Target, an OsmC family protein: MVVIELEYEGDLHCRAVHGPSGTVLSTDAPKDNQGRGESFSPTDLVATALGSCILTMMGIMARSLGVDLAGTTATVEKEMANAPVRMIARLAVTIHVPHPVSEEHKRRLETAAHTCPVHKSLHPDVQKPIQFIWG

Starting minibinder: HNHNVNLSRGEKKATTDEVLALHRAIVAKLIELEDRGHPEFDRLDREWLAAFLKFAAFKMDGDDEAGLQALAMSRELLRKVRRAAAQ

Predicted structure:
């Protein structure tokens, strides 16, 4: 079990401590909405978690395949919906793999990306397309 | 009954190294089976994905029980894919 301790520090700013590592992370509301605008918003962290989870799953699969994926990048575009409720509408992920990869390995790496637990855990109404750019 | 499995750092490394070696050998055989159109390919490929997901839980979340499950599943699966490839 992982425990994360959070504190509201005022000005729509939160501080979080990852129990096992002691690593600190902060969130801010956007500057144009009376926040600091100096870090990720809470919904920015959800987008970041999805991108990181996909890359991590692909990295673990790459180890199982004996393929080097270092230097692979992800871009996540976050879109919000305001109706019927305010929520994340879409997290569009683009993965760029700058290495040659066999067709058999591409299929397995793409499957790993789609099985990441963050992708699976997000509300099914959130669109979560993944685009791969090979090479 | 292994509700509270805890592996030492050395045991985690040994488990990781063996699973990786097993997975590479399994995938090599799965590629052979796919290229031949072997009737058991789809089933064996799904079994490998199941073992991989346990291994991923071990590496991503530190789930030591999942790591041991991945090792056991991968050992058995290597025998299965080798047997299928020899047919």
């Amino acid at each position: 079990m992982v425990v994360i301790e959070l504190e509201y520090e005022g000005d729509l700013h939160c501080r979080a401590v990852h129990g096992p590592s002691g690593t600190v992370l902060s969130t801010d509301a956007p500057k144009d909405n009376q926040g600091r605008g100096e870090s990720f918003s809470p919904t920015d962290l959800v987008a970041t978690a999805l991108g990181s989870c996909i890359l991590t799953m692909m990295g673990i699969m790459a180890r199982s395949l004996g393929v080097d994926l270092a230097g692979t990048t992800a871009t996540v575009e976050k879109e919000m919906a305001n109706a019927p409720v305010r929520m994340i509408a879409r997290l569009a992920v683009t993965i760029h793999v700058p290495h040659p990869v066999s067709e058999e390995h591409k299929r397995r790496l793409e499957t790993a990306a789609h099985t990441c637990p963050v992708h699976k855990s997000l509300h099914p109404d959130v669109q979560k397309p993944i685009q791969f750019i090979w090479g | 009954h292994n509700h509270n499995v805890n592996l030492s750092r050395g045991e985690k490394k040994a488990t990781t190294d063996e699973v990786l070696a097993l997975h590479r050998a399994i995938v090599a055989k799965l590629i052979e089976l796919e290229d031949r159109g072997h009737p058991e390919f789809d089933r064996l490929d799904r079994e490998w994905l199941a073992a991989f997901l346990k291994f991923a839980a071990f590496k991503m979340d530190g789930d030591d029980e999942a790591g041991l499950q991945a090792l056991a599943m991968s050992r058995e699966l290597l025998r299965k894919v080798r047997r299928a490839a020899a047919q």

All structures described here, and every gain, loss or lack of change in binding, were computed rather than measured.

## Round 1: Asp35Arg

Asp35Arg was predicted to improve binding. In the starting design, Asp35 on the binder's first helix placed a negative charge near the target's Glu104. Arginine replaced that likely repulsion with a salt bridge to the same glutamate. The edited design became the template, the best so far and the basis for further edits.

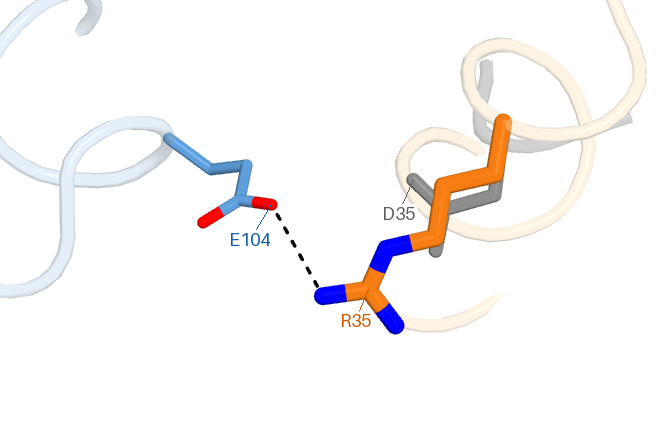
Asp35Arg beside the target's Glu104, with the old side chain in gray, the new one in orange and target residues in blue. Each close-up shows one of several predicted models, with close polar atoms joined by dashes; the description keeps to bonds found in a majority of the models.

## Round 2: Asp45Tyr

Asp45Tyr sharply lowered the computed affinity. Asp45, on the second helix, had formed salt bridges with the target's Arg107 and Arg108, whereas tyrosine only rested against Arg108. Elsewhere in the binder, Glu34 gained a salt bridge to Arg108 and Val27 lost contact with it. The new pairing apparently could not make up for replacing an acid with a bulky, neutral ring. Asp45 was kept.

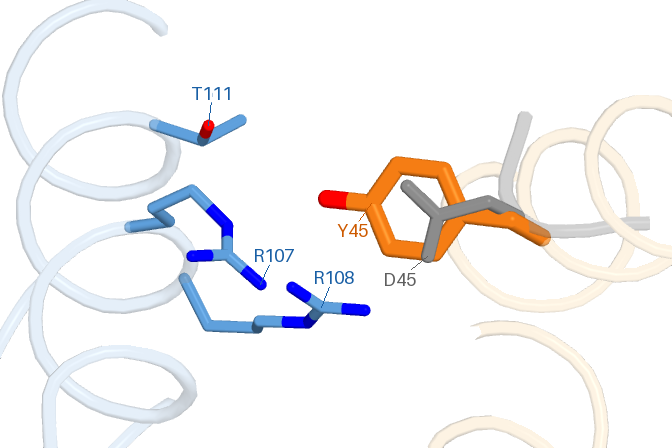
Asp45Tyr with the target's Arg107, Arg108 and Thr111.

## Round 3: Trp48Phe

Under Trp48Phe, predicted affinity held about steady. Trp48, on the second helix, had packed against the target's Met61 and Arg108. The smaller phenylalanine kept only Met61, suggesting that nonpolar contact with the methionine was the useful part. With no clear gain, the template stayed as it was.

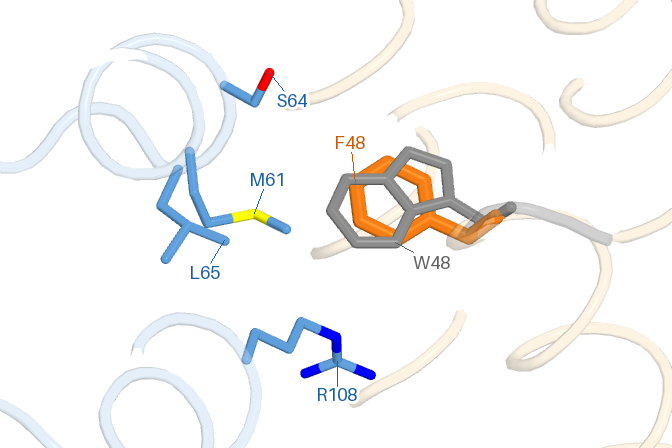
Trp48Phe with the target's Met61, Ser64, Leu65 and Arg108.

## Round 4: Trp48Gln

With Trp48Gln, the binder was expected to bind less tightly. Glutamine gave up tryptophan's packing on the target's Met61 and Arg108 and found no stable partner. Since phenylalanine had let go of Arg108 at no evident cost, the missing hydrophobic cover for Met61 was the likelier cause. The edit was dropped.

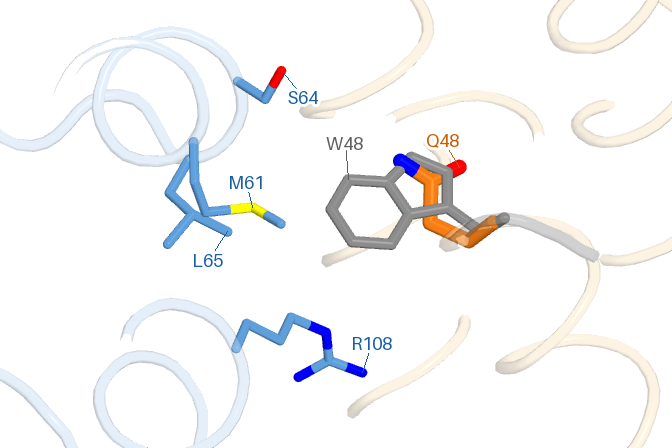
Trp48Gln with the target's Met61, Ser64, Leu65 and Arg108.

## Round 5: Leu20Val/Arg35Val

Once Leu20Val/Arg35Val was introduced, the design became a weaker binder in the model. On the first helix, Val20 still lay against the target's Arg63, as leucine had, but Val35 lost the salt bridge to Glu104 and made no lasting contact. That loss was a plausible cause, although the edits could not be separated, and valine also favors helices less than either original residue. Neither edit was kept.

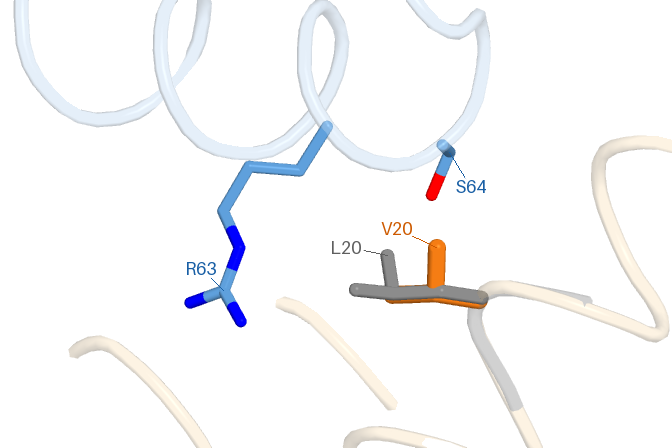
Leu20Val with the target's Arg63 and Ser64.

## Round 6: His1Leu/Ile31Leu

His1Leu/Ile31Leu was predicted to compromise binding. Position 1, in a loop at the binder's N-terminus, had no steady contact with the target before or after. On the first helix, Leu31 packed against the target's Glu104 just as isoleucine had. The contacts did not explain the decline, and the pair was discarded.

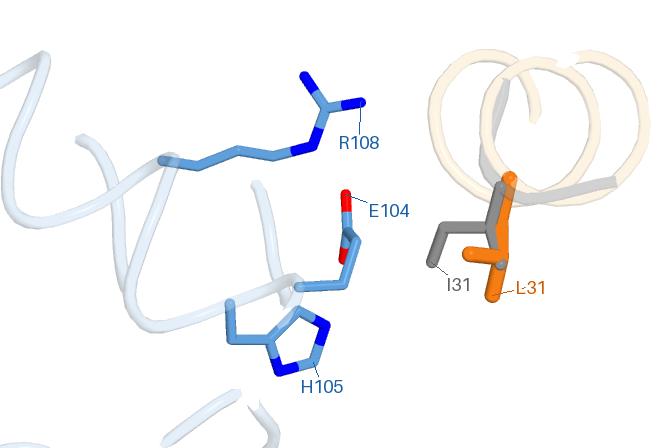
Ile31Leu with the target's Glu104, His105 and Arg108.

## Round 7: Arg24Leu/Trp48Phe

Arg24Leu/Trp48Phe left the computed affinity roughly unchanged. Arg24, on the first helix, had hydrogen-bonded to the backbone of the target's Arg63 and touched Gly66. Leucine packed against the target's Leu65 instead. Phe48 again kept Met61 but not Arg108, and the binder's Val27 also lost touch with that arginine.

Because Trp48Phe alone had been neutral, Arg24Leu seemed to be a roughly even trade of a hydrogen bond for hydrophobic contact. The template was retained.

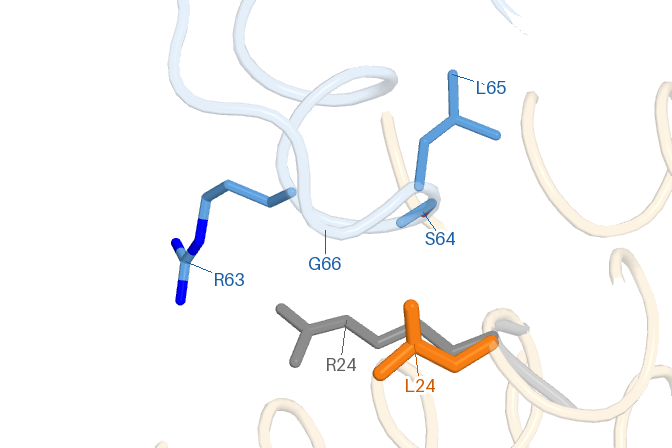
Arg24Leu with the target's Arg63, Ser64, Leu65 and Gly66.

## Round 8: Ala56Trp

Under Ala56Trp, predicted affinity fell steeply. Ala56, on the second helix, had sat against the target's Met57 and Ile60. Tryptophan kept these contacts and reached Pro117, but its neighbors on the binder suffered: Phe52 lost the target's Ala112, Lys59 lost Ile60, and Met60 lost Cys53. The large ring probably wedged apart surfaces that fitted closely around a methyl group. Ala56 stayed.

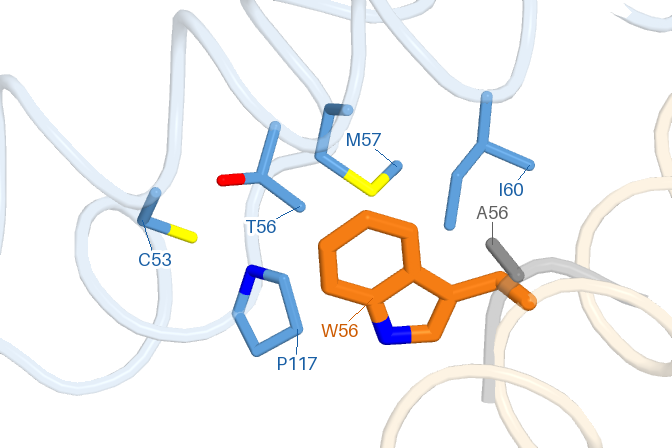
Ala56Trp with the target's Cys53, Thr56, Met57, Ile60 and Pro117.

## Round 9: Arg35Met

With Arg35Met, the binder was expected to hold the target less tightly. Methionine is long and flexible like arginine but uncharged, and it replaced the salt bridge to the target's Glu104 with no steady contact. This suggested that the gain in round 1 came at least partly from attraction, beyond simply removing a repulsion. Arg35 remained in the template.

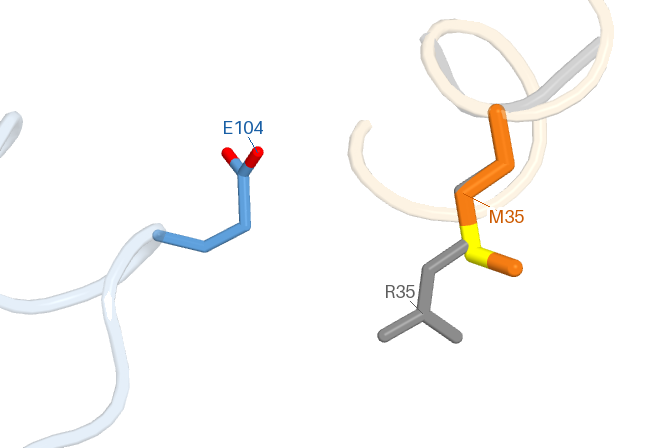
Arg35Met beside the target's Glu104.

## Round 10: Leu20His

Once Leu20His was introduced, the design became a much weaker binder by prediction. Histidine kept leucine's contact with the target's Arg63 and added Ser64, while the binder's Lys59 no longer lay near the like charge of Arg63. Neither change accounted for so large a drop. A rigid, polar ring may have fitted against the arginine's hydrocarbon stem less well than leucine did. The edit was rejected.

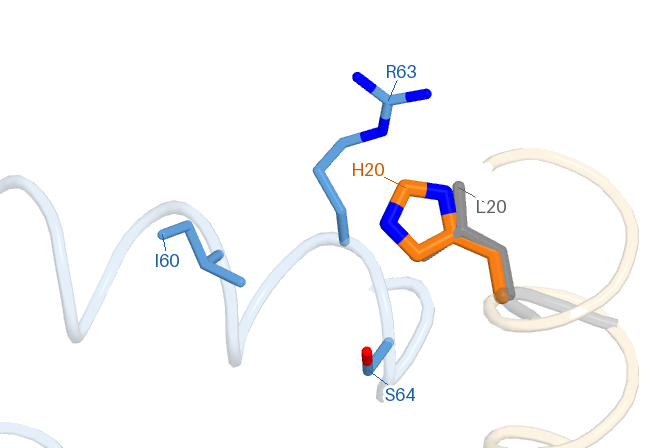
Leu20His with the target's Ile60, Arg63 and Ser64.

## Round 11: Trp48Phe/Lys59Met

Trp48Phe/Lys59Met was predicted to strengthen binding. Phe48 once more held the target's Met61 and released Arg108. Further along the second helix, Lys59 had packed on the target's Ile60 while bringing a positive charge close to Arg63. Methionine preserved the packing and removed the charge.

Trp48Phe alone had made little difference on this same template, so the gain most likely came from Lys59Met. Both edits joined Arg35 in the new template.

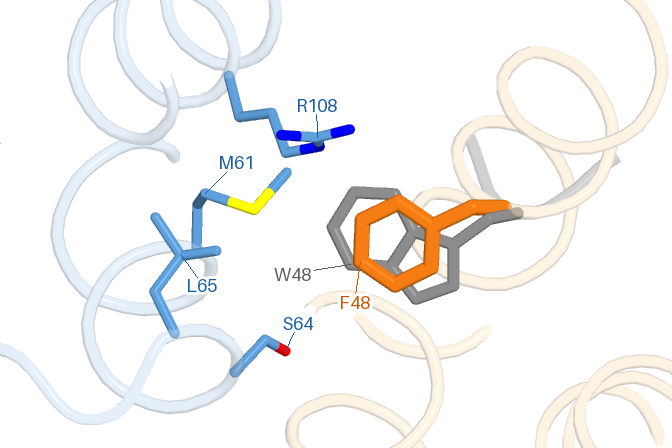
Trp48Phe with the target's Met61, Ser64, Leu65 and Arg108.

## Round 12: Val27Leu/Arg35Glu

Val27Leu/Arg35Glu lowered the computed affinity. On the first helix, Leu27 kept valine's contacts with the target's Leu65 and Arg108, though the binder's Arg24 slipped away from Gly66. Glu35 could not pair with the target's Glu104 and found no other steady partner. The lost salt bridge fitted the earlier results at position 35, but a cost from the larger Leu27 could not be excluded. Neither edit was carried forward.

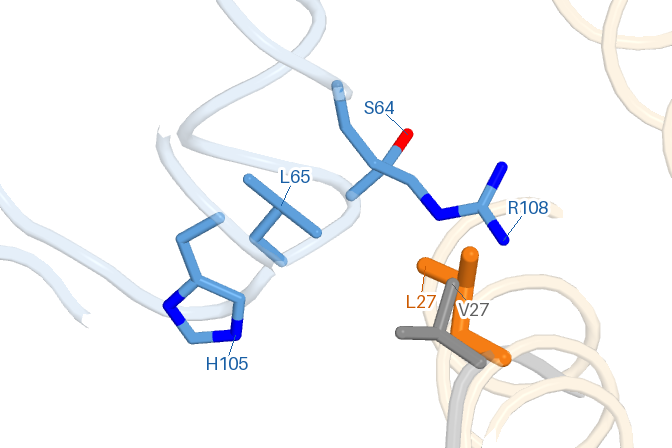
Val27Leu with the target's Ser64, Leu65, His105 and Arg108.

## Round 13: Asp45Ala

Under Asp45Ala, predicted affinity went down. Alanine removed the salt bridges to the target's Arg107 and Arg108 and made no lasting contact of its own. A small and a large neutral residue had now each fared worse than aspartate, pointing to the value of negative charge here. Asp45 was kept.

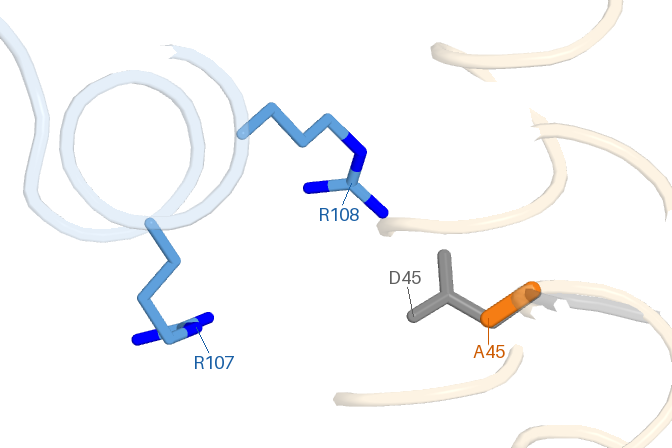
Asp45Ala with the target's Arg107 and Arg108.

## Round 14: Leu30Gly/Phe48Tyr

With Leu30Gly/Phe48Tyr, the binder was expected to bind less tightly. Position 30, on the first helix, only grazed the target's Arg108 as either residue, and Tyr48 packed on Met61 as phenylalanine had. The contacts thus offered no explanation. Glycine may have destabilized the helix, or the added hydroxyl may have been poorly accommodated. The template did not change.

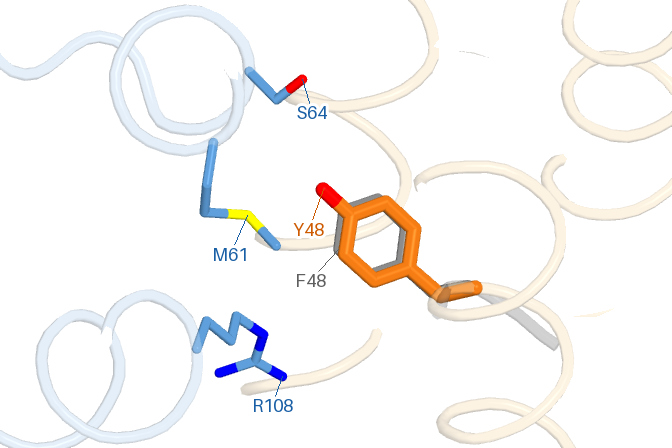
Phe48Tyr with the target's Met61, Ser64 and Arg108.

## Round 15: Arg24Glu/Leu53Val

Once Arg24Glu/Leu53Val was introduced, the modelled binder became weaker. Glu24 lost arginine's hydrogen bond to the backbone of the target's Arg63 and its contact with Gly66, making a backbone-to-backbone hydrogen bond with Ser64 instead. On the second helix, Val53 still touched the target's Thr115, as leucine had.

Leu24 had given up the same arginine contacts without apparent harm, but had gained packing on Leu65, which glutamate did not. The shorter Val53 could equally have contributed. Both edits were dropped.

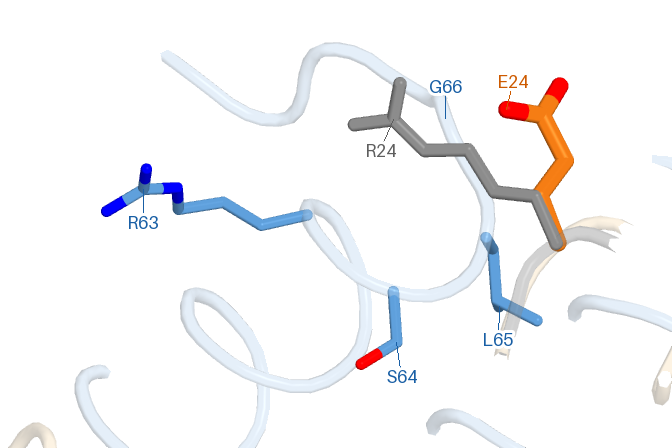
Arg24Glu with the target's Arg63, Ser64, Leu65 and Gly66.

## Round 16: Phe52Met

Phe52Met was predicted to impair binding. From the second helix, Phe52 had spanned the target's Met57, Ile60, Met61 and Ala112. Methionine kept Ile60 and Met61 but lost the others, suggesting that a broad ring filled this hydrophobic patch better than a narrow, flexible chain. Phe52 stayed.

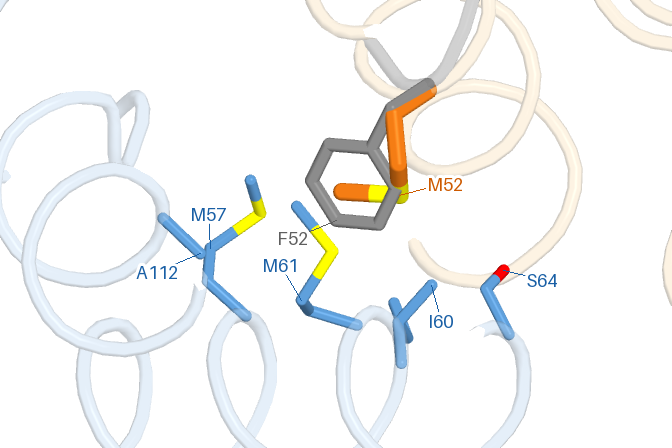
Phe52Met with the target's Met57, Ile60, Met61, Ser64 and Ala112.

## Round 17: Phe48Tyr

Phe48Tyr reduced the computed affinity. Either ring packed on the target's Met61, so the contacts did not show why. Tyrosine's hydroxyl may have been partly buried without a good partner, a placement that tryptophan and phenylalanine would both avoid. The result also showed that Leu30Gly was not needed to explain a decline in round 14. Phe48 was retained.

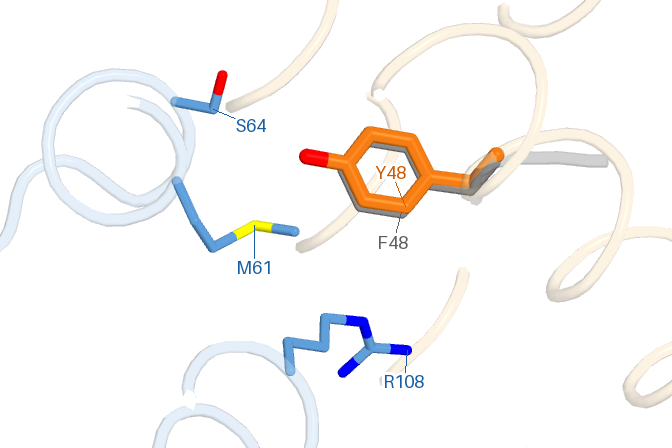
Phe48Tyr with the target's Met61, Ser64 and Arg108.

## The final design

The best design was the template from round 11, carrying Asp35Arg/Trp48Phe/Lys59Met. It was predicted to bind far better than the starting design, and its interface was modelled with confidence.

Final sequence: HNHNVNLSRGEKKATTDEVLALHRAIVAKLIELERRGHPEFDRLDREFLAAFLKFAAFMMDGDDEAGLQALAMSRELLRKVRRAAAQ

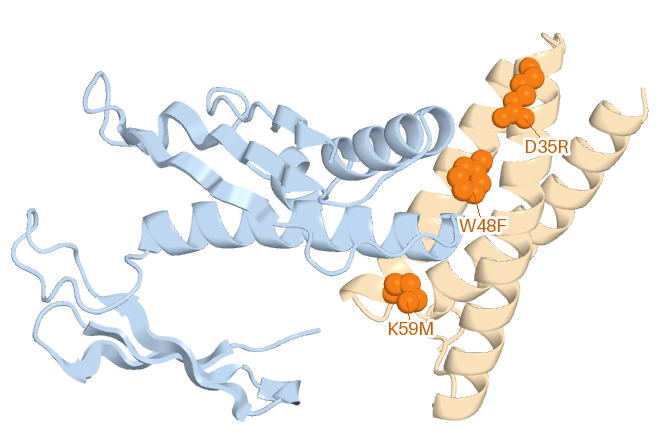
The final complex, with the target in pale blue, the binder in pale orange and the side chains that differ from the start as orange spheres.

## What the target wants from a binder

The predictions favored close nonpolar packing by the binder's second helix against the target's Met57, Ile60 and Met61. Binder position 52 did better with phenylalanine than methionine, and position 56 did far better with alanine than bulky tryptophan. Position 48 accepted phenylalanine or tryptophan, but lost ground with glutamine or tyrosine. The binder's Met60 also packed here, reaching the target's Cys53 and Pro117, though it was never varied.

Around that patch, the predictions favored matching the target's charges: arginine at binder position 35 for Glu104, aspartate at 45 for Arg107 and Arg108, and, by inference, neutral methionine at 59 near Arg63. On the first helix, leucine suited position 20 far better than histidine, while position 24 appeared to accept arginine or leucine.

The changes to avoid were those that removed the salt bridges at 35 or 45, placed like charges together, put glutamine or a hydroxyl-bearing ring against Met61, or crowded position 56. Reaching an extra target residue did not by itself bring tighter predicted binding.